A three-helix minibinder against an Rrf2 family regulator

A loop valine, followed directly by a proline, gives this site its character: a nonpolar patch bordered by threonines and charged side chains. The target is an Rrf2 family transcriptional regulator from Actinomycetota. All structures here are computed, and each outcome comes from comparing predicted interfaces, with nothing measured.

Target sequence: MRMSAKAEYAVRAMIQLATVPDGTLVKTDDLAQAQGIPPQFLVDILTNLRTDRLVRSHRGREGGYELARPGKDISIADVLRCIDGPLASVRDIGLGDLPYSGPTAALTDVWRALRASMRSVLEETTLADVATGSLPKHVAQLADDYRKQESQRHGTARTGD

Starting binder: DDYSDEFEKRFLEGSKKSGKPSKEAVLAQLKFFKKLIKRSGGKLLKKAIKRYKFFLKIYKALQ

In silico complex, binder last:
């Protein structure tokens, strides 16, 4: 599954908004600068987020943006769905309606397992979790296991990520 | 009041478990909150200053 650049920028913008005290308004330009987001992209992103009630805007010189609810109540998945639509879609067809038969009959459950795995990470990780580095236990464990595997192999290209 | 303490406590706990943030990331937060202070007044100014000082302490500890 591929995350769009727009969705990645949206997640970063929302995490930055999760760092401010309640009631604090953040200017679009300051948000763009803090996260290295092209300002023109960010304007469109914030419009989409506002329409989906993930942020509120206030106009005027002292205006700006804020999260529509606490960062502990907004998941990474909420932001991704706002920008990219449903997670792990298969041809925009409901999983029970996919025409699998014979040797392909089990594919529906493969897709269900993939969605469940994605949801267990993205639905359960909040903006506050990321902003504080206090990830859910199972998410932190998965990330730690991945890092250990990377350090045991020959490096990837130049960085060893 | 309680909001500020909770965020900072969770940030410190996360840093112990997930690894220290980079100097560059903390510097970016300092710049962001410095701008926020210039735009804030009243109770929000006090909270913004508190958060700036929190990140400043972390930045100094990374030196």
């Amino acid at each position: 599954m591929r995350m769009s650049a727009k969705a990645e920028y949206a997640v970063r913008a929302m995490i930055q908004l999760a760092t401010v005290p309640d009631g604090t308004l953040v200017k679009t330009d300051d948000l763009a600068q803090a996260q290295g987001i092209p300002p023109q992209f960010l304007v469109d992103i914030l419009t989409n987020l506002r329409t989906d009630r993930l942020v509120r805007s206030h106009r005027g010189r002292e205006g700006g943006y804020e999260l529509a609810r606490p960062g502990k109540d907004i998941s990474i998945a909420d932001v991704l769905r706002c920008i990219d639509g449903p997670l792990a879609s298969v041809r925009d067809i409901g999983l029970g309606d996919l025409p699998y038969s014979g040797p392909t009959a089990a594919l529906t459950d493969v897709w269900r397992a993939l969605r469940a795995s994605m949801r267990s990470v993205l639905e359960e990780t909040t903006l506050a979790d990321v902003a504080t580095g206090s990830l859910p236990k199972h998410v932190a464990q998965l990330a730690d296991d991945y890092r250990k595997q990377e350090s045991q192999r020959h490096g990837t290209a130049r960085t060893g990520d | 009041d309680d909001y500020s303490d909770e965020f900072e406590k969770r940030f410190l706990e996360g840093s112990k478990k997930s690894g220290k943030p980079s100097k560059e990331a903390v510097l970016a937060q300092l710049k962001f909150f410095k701008k926020l202070i210039k735009r804030s007044g009243g109770k929000l100014l006090k909270k913004a200053i508190k958060r700036y000082k929190f990140f400043l302490k972390i930045y100094k500890a990374l030196q």

The valine is the target's Val20. The binder's second helix covers it with Phe32, Phe33 and Leu36, its third helix follows the target loop from Pro21 to Thr24, and its first reaches across to the target's Ala128 through Ser134. Each design makes substitutions in the template, the best binder so far, and is compared with it.

The first design changes Phe32 to Val and Arg39 to Glu, both in the binder's second helix, and predicted affinity falls sharply. The model no longer places the binder with confidence. In the template, Phe32 lies against the target's Gln16, Val20, Val26 and Ala34, while Arg39 forms a salt bridge with its Asp30. Valine is probably too short to span that surface, and glutamate would face a like charge.

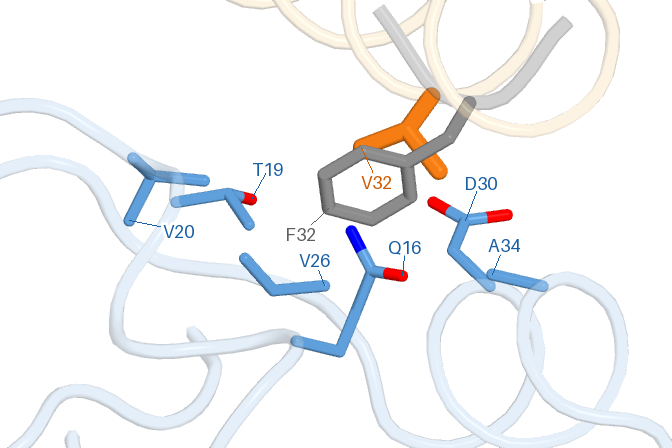
Phe32 to Val near the target's Gln16, Val20, Val26 and Ala34, with the old side chain gray, the new one orange and target residues blue. Here and below, any dashes link polar atoms that lie close in one sampled model; the description keeps to bonds found in a majority of the models.

With Arg10 to Leu in the first helix and Arg51 to Ile in the third, predicted affinity holds about level. Leucine gives up the salt bridge to the target's Asp129 but stays against Thr132. Isoleucine trades a hydrogen bond to the target's Thr19 backbone for nonpolar contact with Pro21, and the binder's Tyr3 gains backbone partners nearby. Gains and losses may cancel.

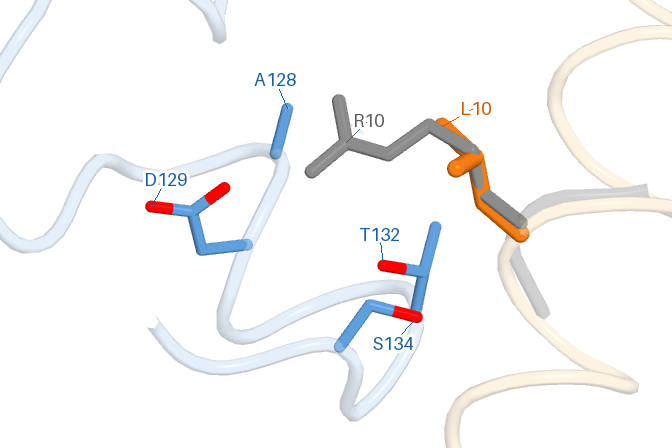
Arg10 to Leu beside the target's Ala128, Asp129, Thr132 and Ser134.

Leu36 to Tyr in the second helix, with Lys47 to Arg in the third, makes predicted affinity fall. The leucine had rested on the target's Val20 and Thr24, and the lysine on Pro21. No reliable pose emerges, so crowding by the larger tyrosine is only a possible explanation.

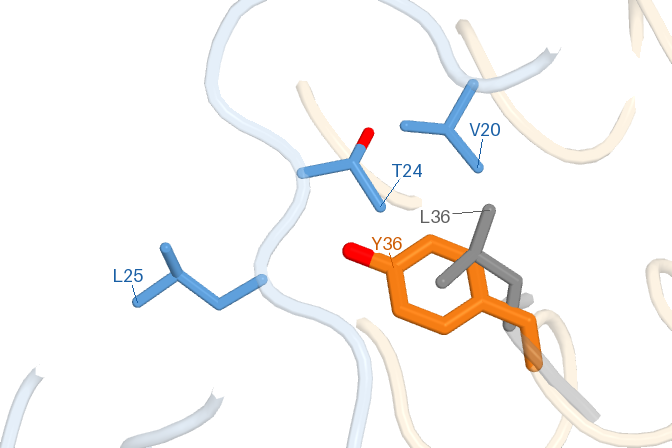
Leu36 to Tyr near the target's Val20, Thr24 and Leu25.

When Gln29 goes to Tyr and Phe32 to Tyr, predicted affinity falls steeply, and the binder's placement is uncertain. A ring replaces the amide that hydrogen bonds to the target's Gln16, while position 32 brings a hydroxyl to a largely nonpolar surface. Either could be costly.

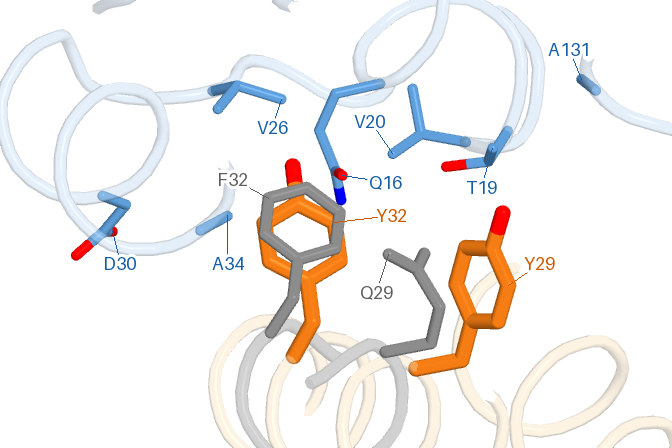
Gln29 to Tyr and Phe32 to Tyr, with the target's Gln16, Thr19, Val20, Val26 and Ala34.

The next design takes Leu44 to Gln and Lys47 to Met, both in the third helix. Predicted affinity falls, again without a dependable pose. Leu44 had covered the target's Gly23 and Thr24, which may suit an amide less well, but methionine also alters the side chain that meets Pro21.

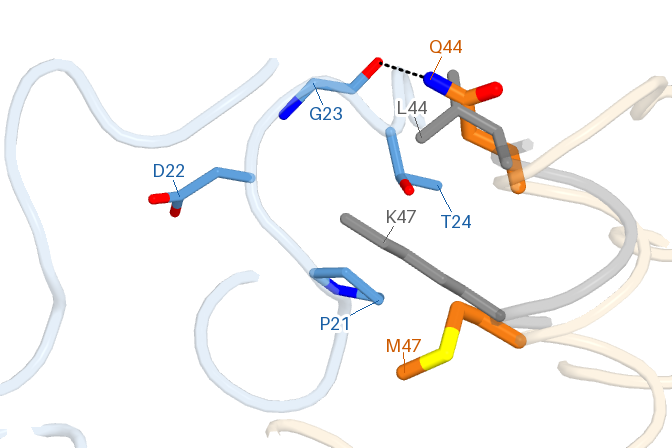
Leu44 to Gln and Lys47 to Met along the target loop from Pro21 to Thr24.

Pairing Arg10 to Leu with Lys47 to Gln brings a fall in predicted affinity. Leu10 again lacks the bridge to the target's Asp129, while Gln47 still touches Pro21. Since Leu10 was tolerated earlier, either the loss of lysine matters or Ile51 had been compensating. The contacts do not decide between these readings.

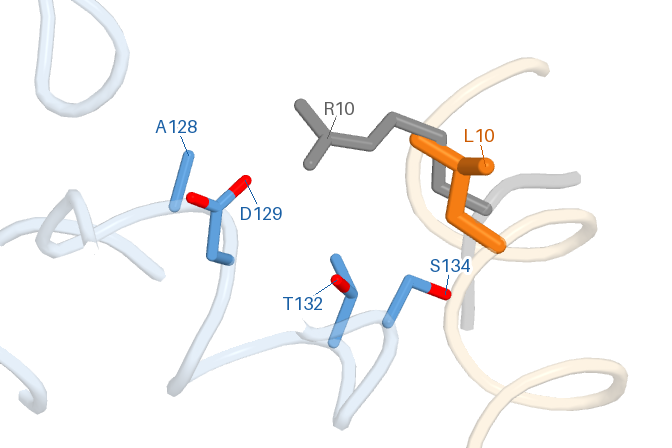
Arg10 to Leu, with the target's Asp129, Thr132 and Ser134.

Phe32 to Met and Arg39 to Pro make predicted affinity fall as well, leaving the pose unresolved. Methionine is nonpolar but lacks the ring's broad face. Proline cannot pair with the target's Asp30 and is likely to distort the binder's second helix.

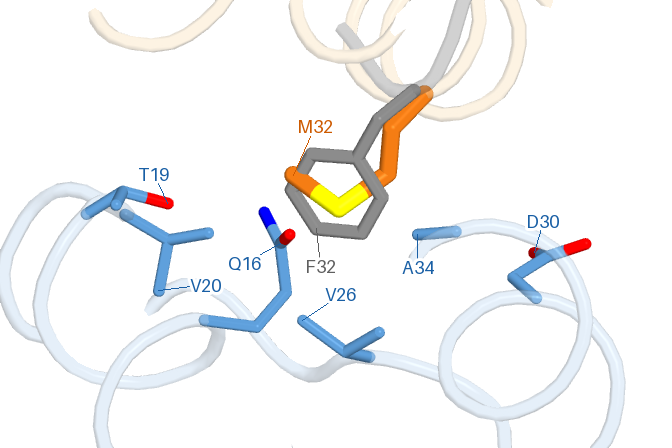
Phe32 to Met among the target's Gln16, Val20, Val26 and Ala34.

For Phe7 to Met in the first helix and Leu44 to Arg, predicted affinity is essentially unchanged. The binder shifts. Met7 leaves the target's Thr19, keeps Ala131 and Thr132 and reaches Gly133, while Arg44 moves from Gly23 and Thr24 to Pro21. New contacts between the binder's second helix and the target's Ala34 and Asp30 may offset those lost.

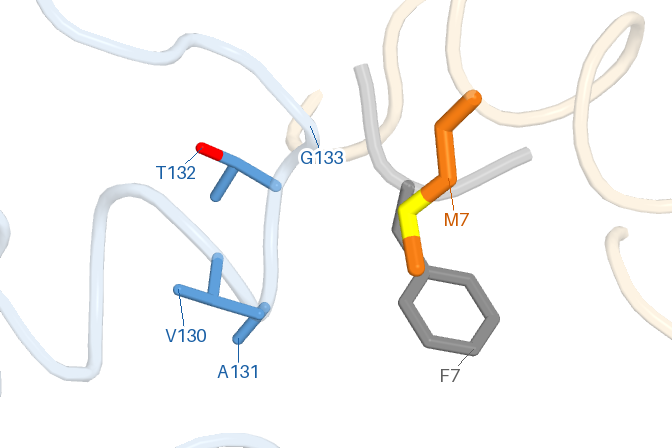
Phe7 to Met by the target's Ala131, Thr132 and Gly133, with the old binder laid onto the new pose.

With Phe33 to Met in the second helix and Leu44 to Ile, predicted affinity rises sharply. Phe33 had pressed on the target's Thr19 and Val20, whereas methionine only grazes Val20 and Pro21. Isoleucine keeps leucine's hold on Gly23 and Thr24. Meanwhile the binder's Gln29 gains a hydrogen bond to the target's Thr19, and its Leu36 reaches the target's Val26. Removing the ring may let the helix settle better, although neither substitution is tested alone. Both are carried into the new template.

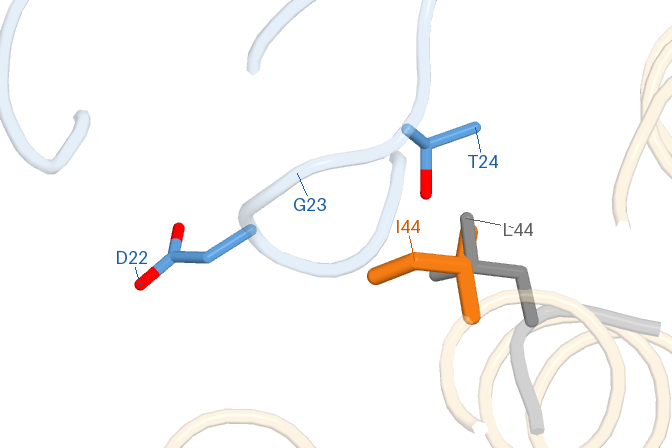
Leu44 to Ile against the target's Asp22, Gly23 and Thr24.

On this template, Arg10 to Phe and Phe32 to Ser cause predicted affinity to fall heavily, and the model finds no convincing pose. Phenylalanine cannot form a salt bridge with the target's Asp129, but earlier designs suggest that bridge can be spared. The likelier cost is a small, polar serine where a ring covered the target's valines.

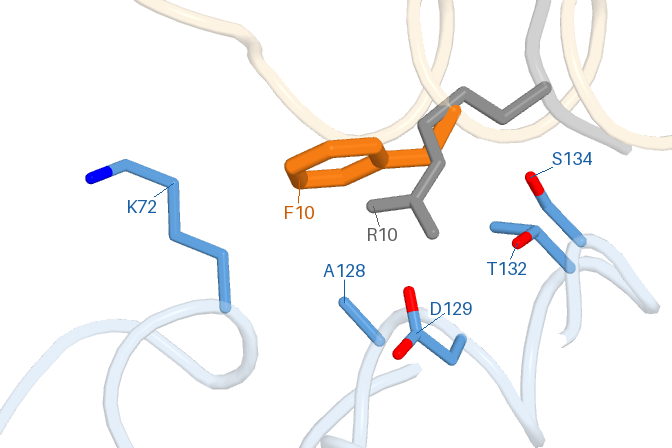
Arg10 to Phe near the target's Ala128, Asp129, Thr132 and Ser134.

Phe11 to Tyr in the first helix joins Ala48 to Leu in the third, and predicted affinity rises. Tyrosine meets the target's Thr132 as phenylalanine did. Alanine had scarcely reached Pro21, whereas leucine lies against Val20, Pro21 and Thr24, even as the binder's Phe32 leaves Val20. Fuller nonpolar cover of the loop is a plausible cause, though tyrosine's share is unknown. The template now includes both substitutions.

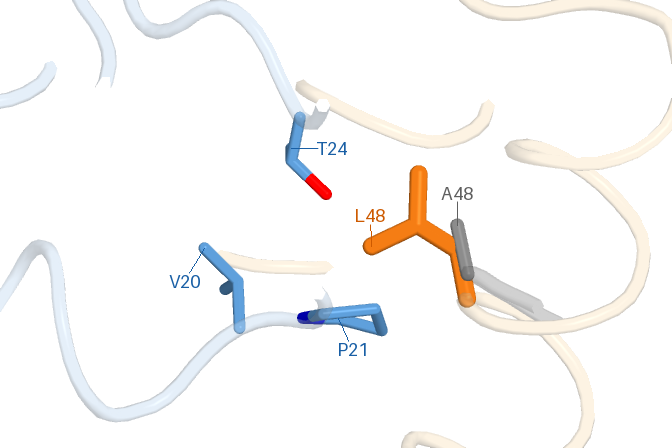
Ala48 to Leu beside the target's Val20, Pro21 and Thr24.

Arg10 to Asn with Arg51 to His leaves predicted affinity about where it was. Asparagine loses the bridge to the target's Asp129 but retains Thr132 and a hydrogen bond with Ser134. Histidine reproduces arginine's bond to the Thr19 backbone and its contact with Pro21, so neither arginine appears indispensable.

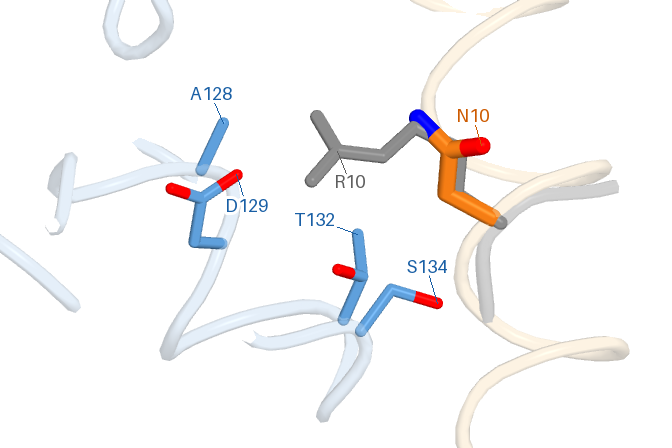
Arg10 to Asn, with the target's Asp129, Thr132 and Ser134.

After Arg10 to Lys and Leu27 to Lys, predicted affinity barely moves. Lys10 lies along the target's Thr132 and Ser134 without arginine's salt bridge or hydrogen bond, suggesting that these add little. Position 27, in the binder's second helix, makes no lasting contact with the target in either form.

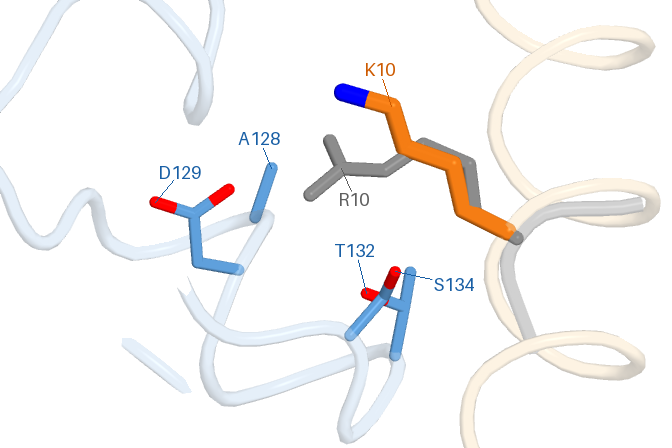
Arg10 to Lys near the target's Asp129, Thr132 and Ser134.

The combination of Arg10 to Tyr and Ile44 to Thr makes predicted affinity fall sharply. Tyrosine sits on the target's Thr132 and Gly133, abandoning Asp129 and Ser134, and the binder's Tyr11 and Ser18 lose their holds on that stretch. The smaller threonine keeps the target's Thr24 but not Gly23. Both flanks of the interface change, and either may be responsible.

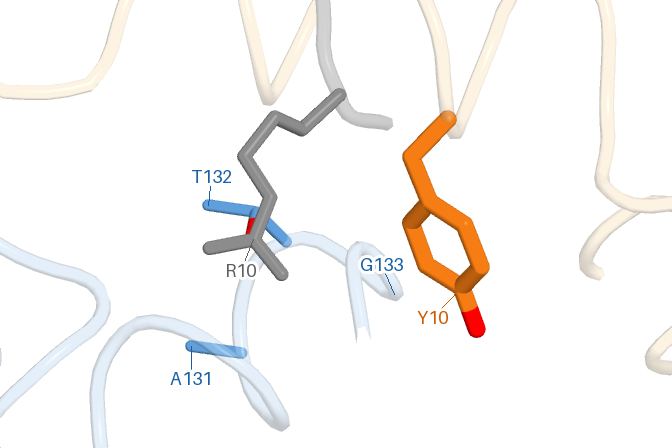
Arg10 to Tyr by the target's Ala131, Thr132 and Gly133, with the old binder laid onto the new pose.

Glu13 to Gln in the first helix accompanies Leu36 to Tyr, and predicted affinity falls a long way. Position 13 loses only a glancing contact with the target's Ser134. Tyrosine leaves Val20 and hydrogen bonds to Asp30 and the Lys27 backbone, but the binder shifts and its Arg10 parts from the target's Asp129 and Thr132. The new bonds apparently cannot repay the disturbed fit.

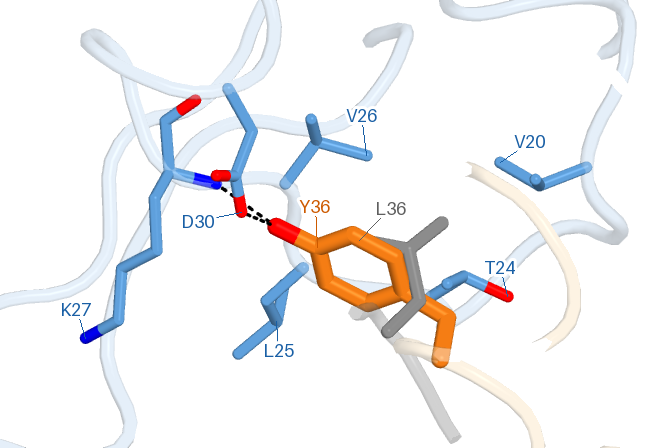
Leu36 to Tyr among the target's Val20, Thr24, Val26, Lys27 and Asp30.

With Arg10 to Lys and Ser15 to Ile, both in the first helix, predicted affinity stays level. This time lysine keeps the bridge to the target's Asp129, yet the outcome matches that of the Lys10 design without it. Serine had only brushed the target's Thr132, and isoleucine finds no regular partner.

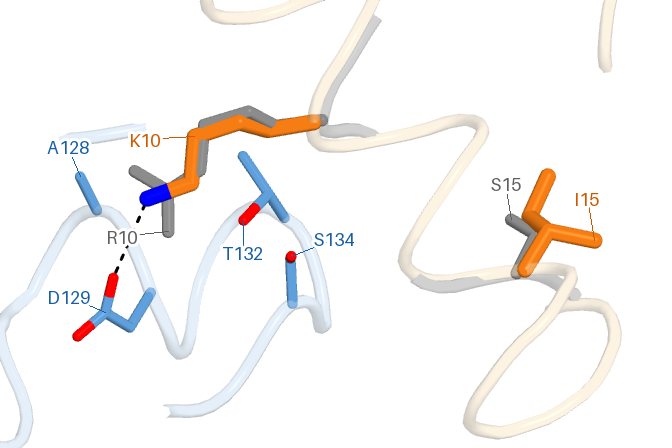
Arg10 to Lys and Ser15 to Ile, with the target's Ala128, Asp129, Thr132 and Ser134.

Substituting Glu13 to Lys and Gln29 to Tyr, predicted affinity falls steeply, and the pose becomes doubtful. Glu13 is peripheral, whereas the template's Gln29 hydrogen bonds to the target's Gln16 and Thr19. A bulky ring probably cannot reproduce that arrangement.

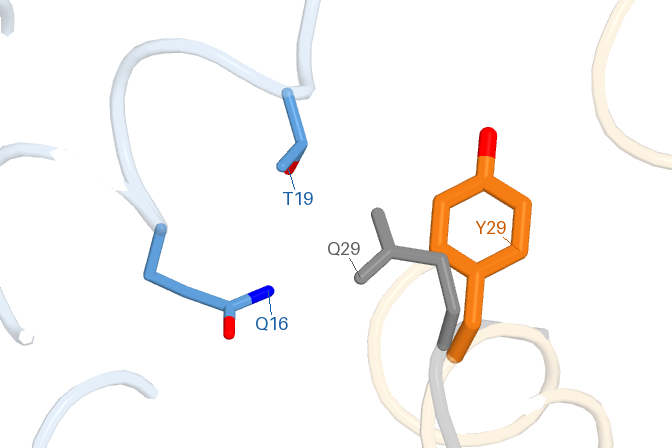
Gln29 to Tyr near the target's Gln16 and Thr19, with the variant laid onto the earlier design's pose.

Gln29 to His together with Arg51 to Lys produces a large fall in predicted affinity. Histidine touches the target's Thr19 but makes neither of glutamine's hydrogen bonds. Lysine keeps the bond to the Thr19 backbone while leaving Pro21, and the binder's Arg39 loses its bridge to the target's Asp30. Position 51 has accepted other substitutions, which casts suspicion on position 29.

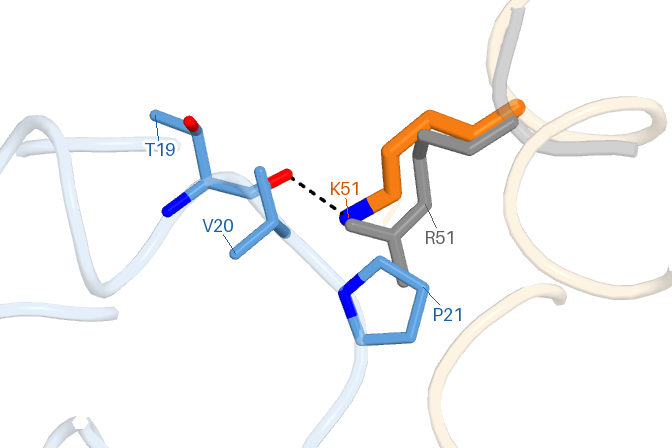
Arg51 to Lys beside the target's Thr19, Val20 and Pro21.

With Arg10 to Tyr and Phe32 to Asn, predicted affinity falls sharply, and no trustworthy pose remains. Tyrosine has already accompanied a disturbed first helix, and the small, polar asparagine is unlikely to replace a ring spread across the target's Gln16, Val26 and Ala34.

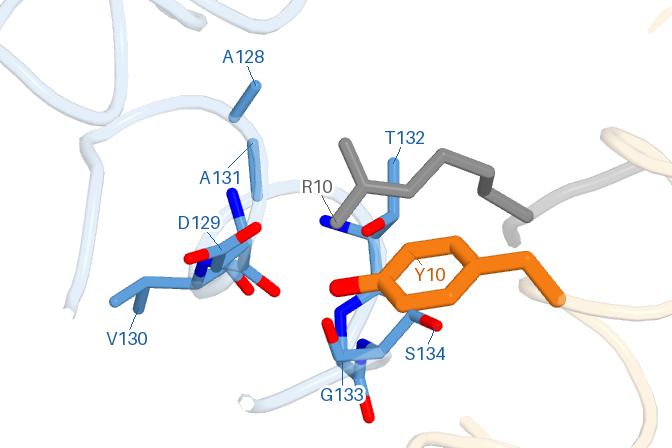
Arg10 to Tyr along the target's Ala128 to Ser134, with the variant laid onto the earlier design's pose.

The best design overall carries Phe11 to Tyr, Phe33 to Met, Leu44 to Ile and Ala48 to Leu. Its interface is confidently modelled, and its predicted affinity is far above that of the starting binder.

Final binder: DDYSDEFEKRYLEGSKKSGKPSKEAVLAQLKFMKKLIKRSGGKILKKLIKRYKFFLKIYKALQ

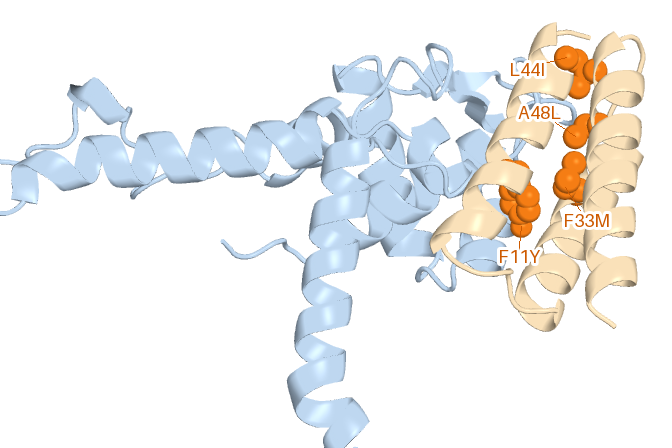
The final complex, with the target pale blue, the binder pale orange and the side chains that differ from the start as orange spheres.

The predictions favor close nonpolar cover of the target's loop from Val20 to Val26, supplied by the binder's Met33, Leu36, Ile44 and Leu48. They favor phenylalanine at binder position 32, across the target's Gln16, Val26 and Ala34, and glutamine at 29, bonded to its Gln16 and Thr19. Every design that replaces either has lower predicted affinity, as does every design that alters the binder's Lys47, beside the target's Pro21, or Arg39, opposite its Asp30. Because substitutions always come in pairs, these preferences remain inferences.

The flanks appear more forgiving. Binder position 10 can take leucine, asparagine or lysine against the target's Thr132, and position 51 can take isoleucine or histidine against Pro21. The predictions weigh against rings at 10 and 29, tyrosine at 36, and small or polar side chains at 32, and they favor keeping the nonpolar fit over adding hydrogen bonds that displace it.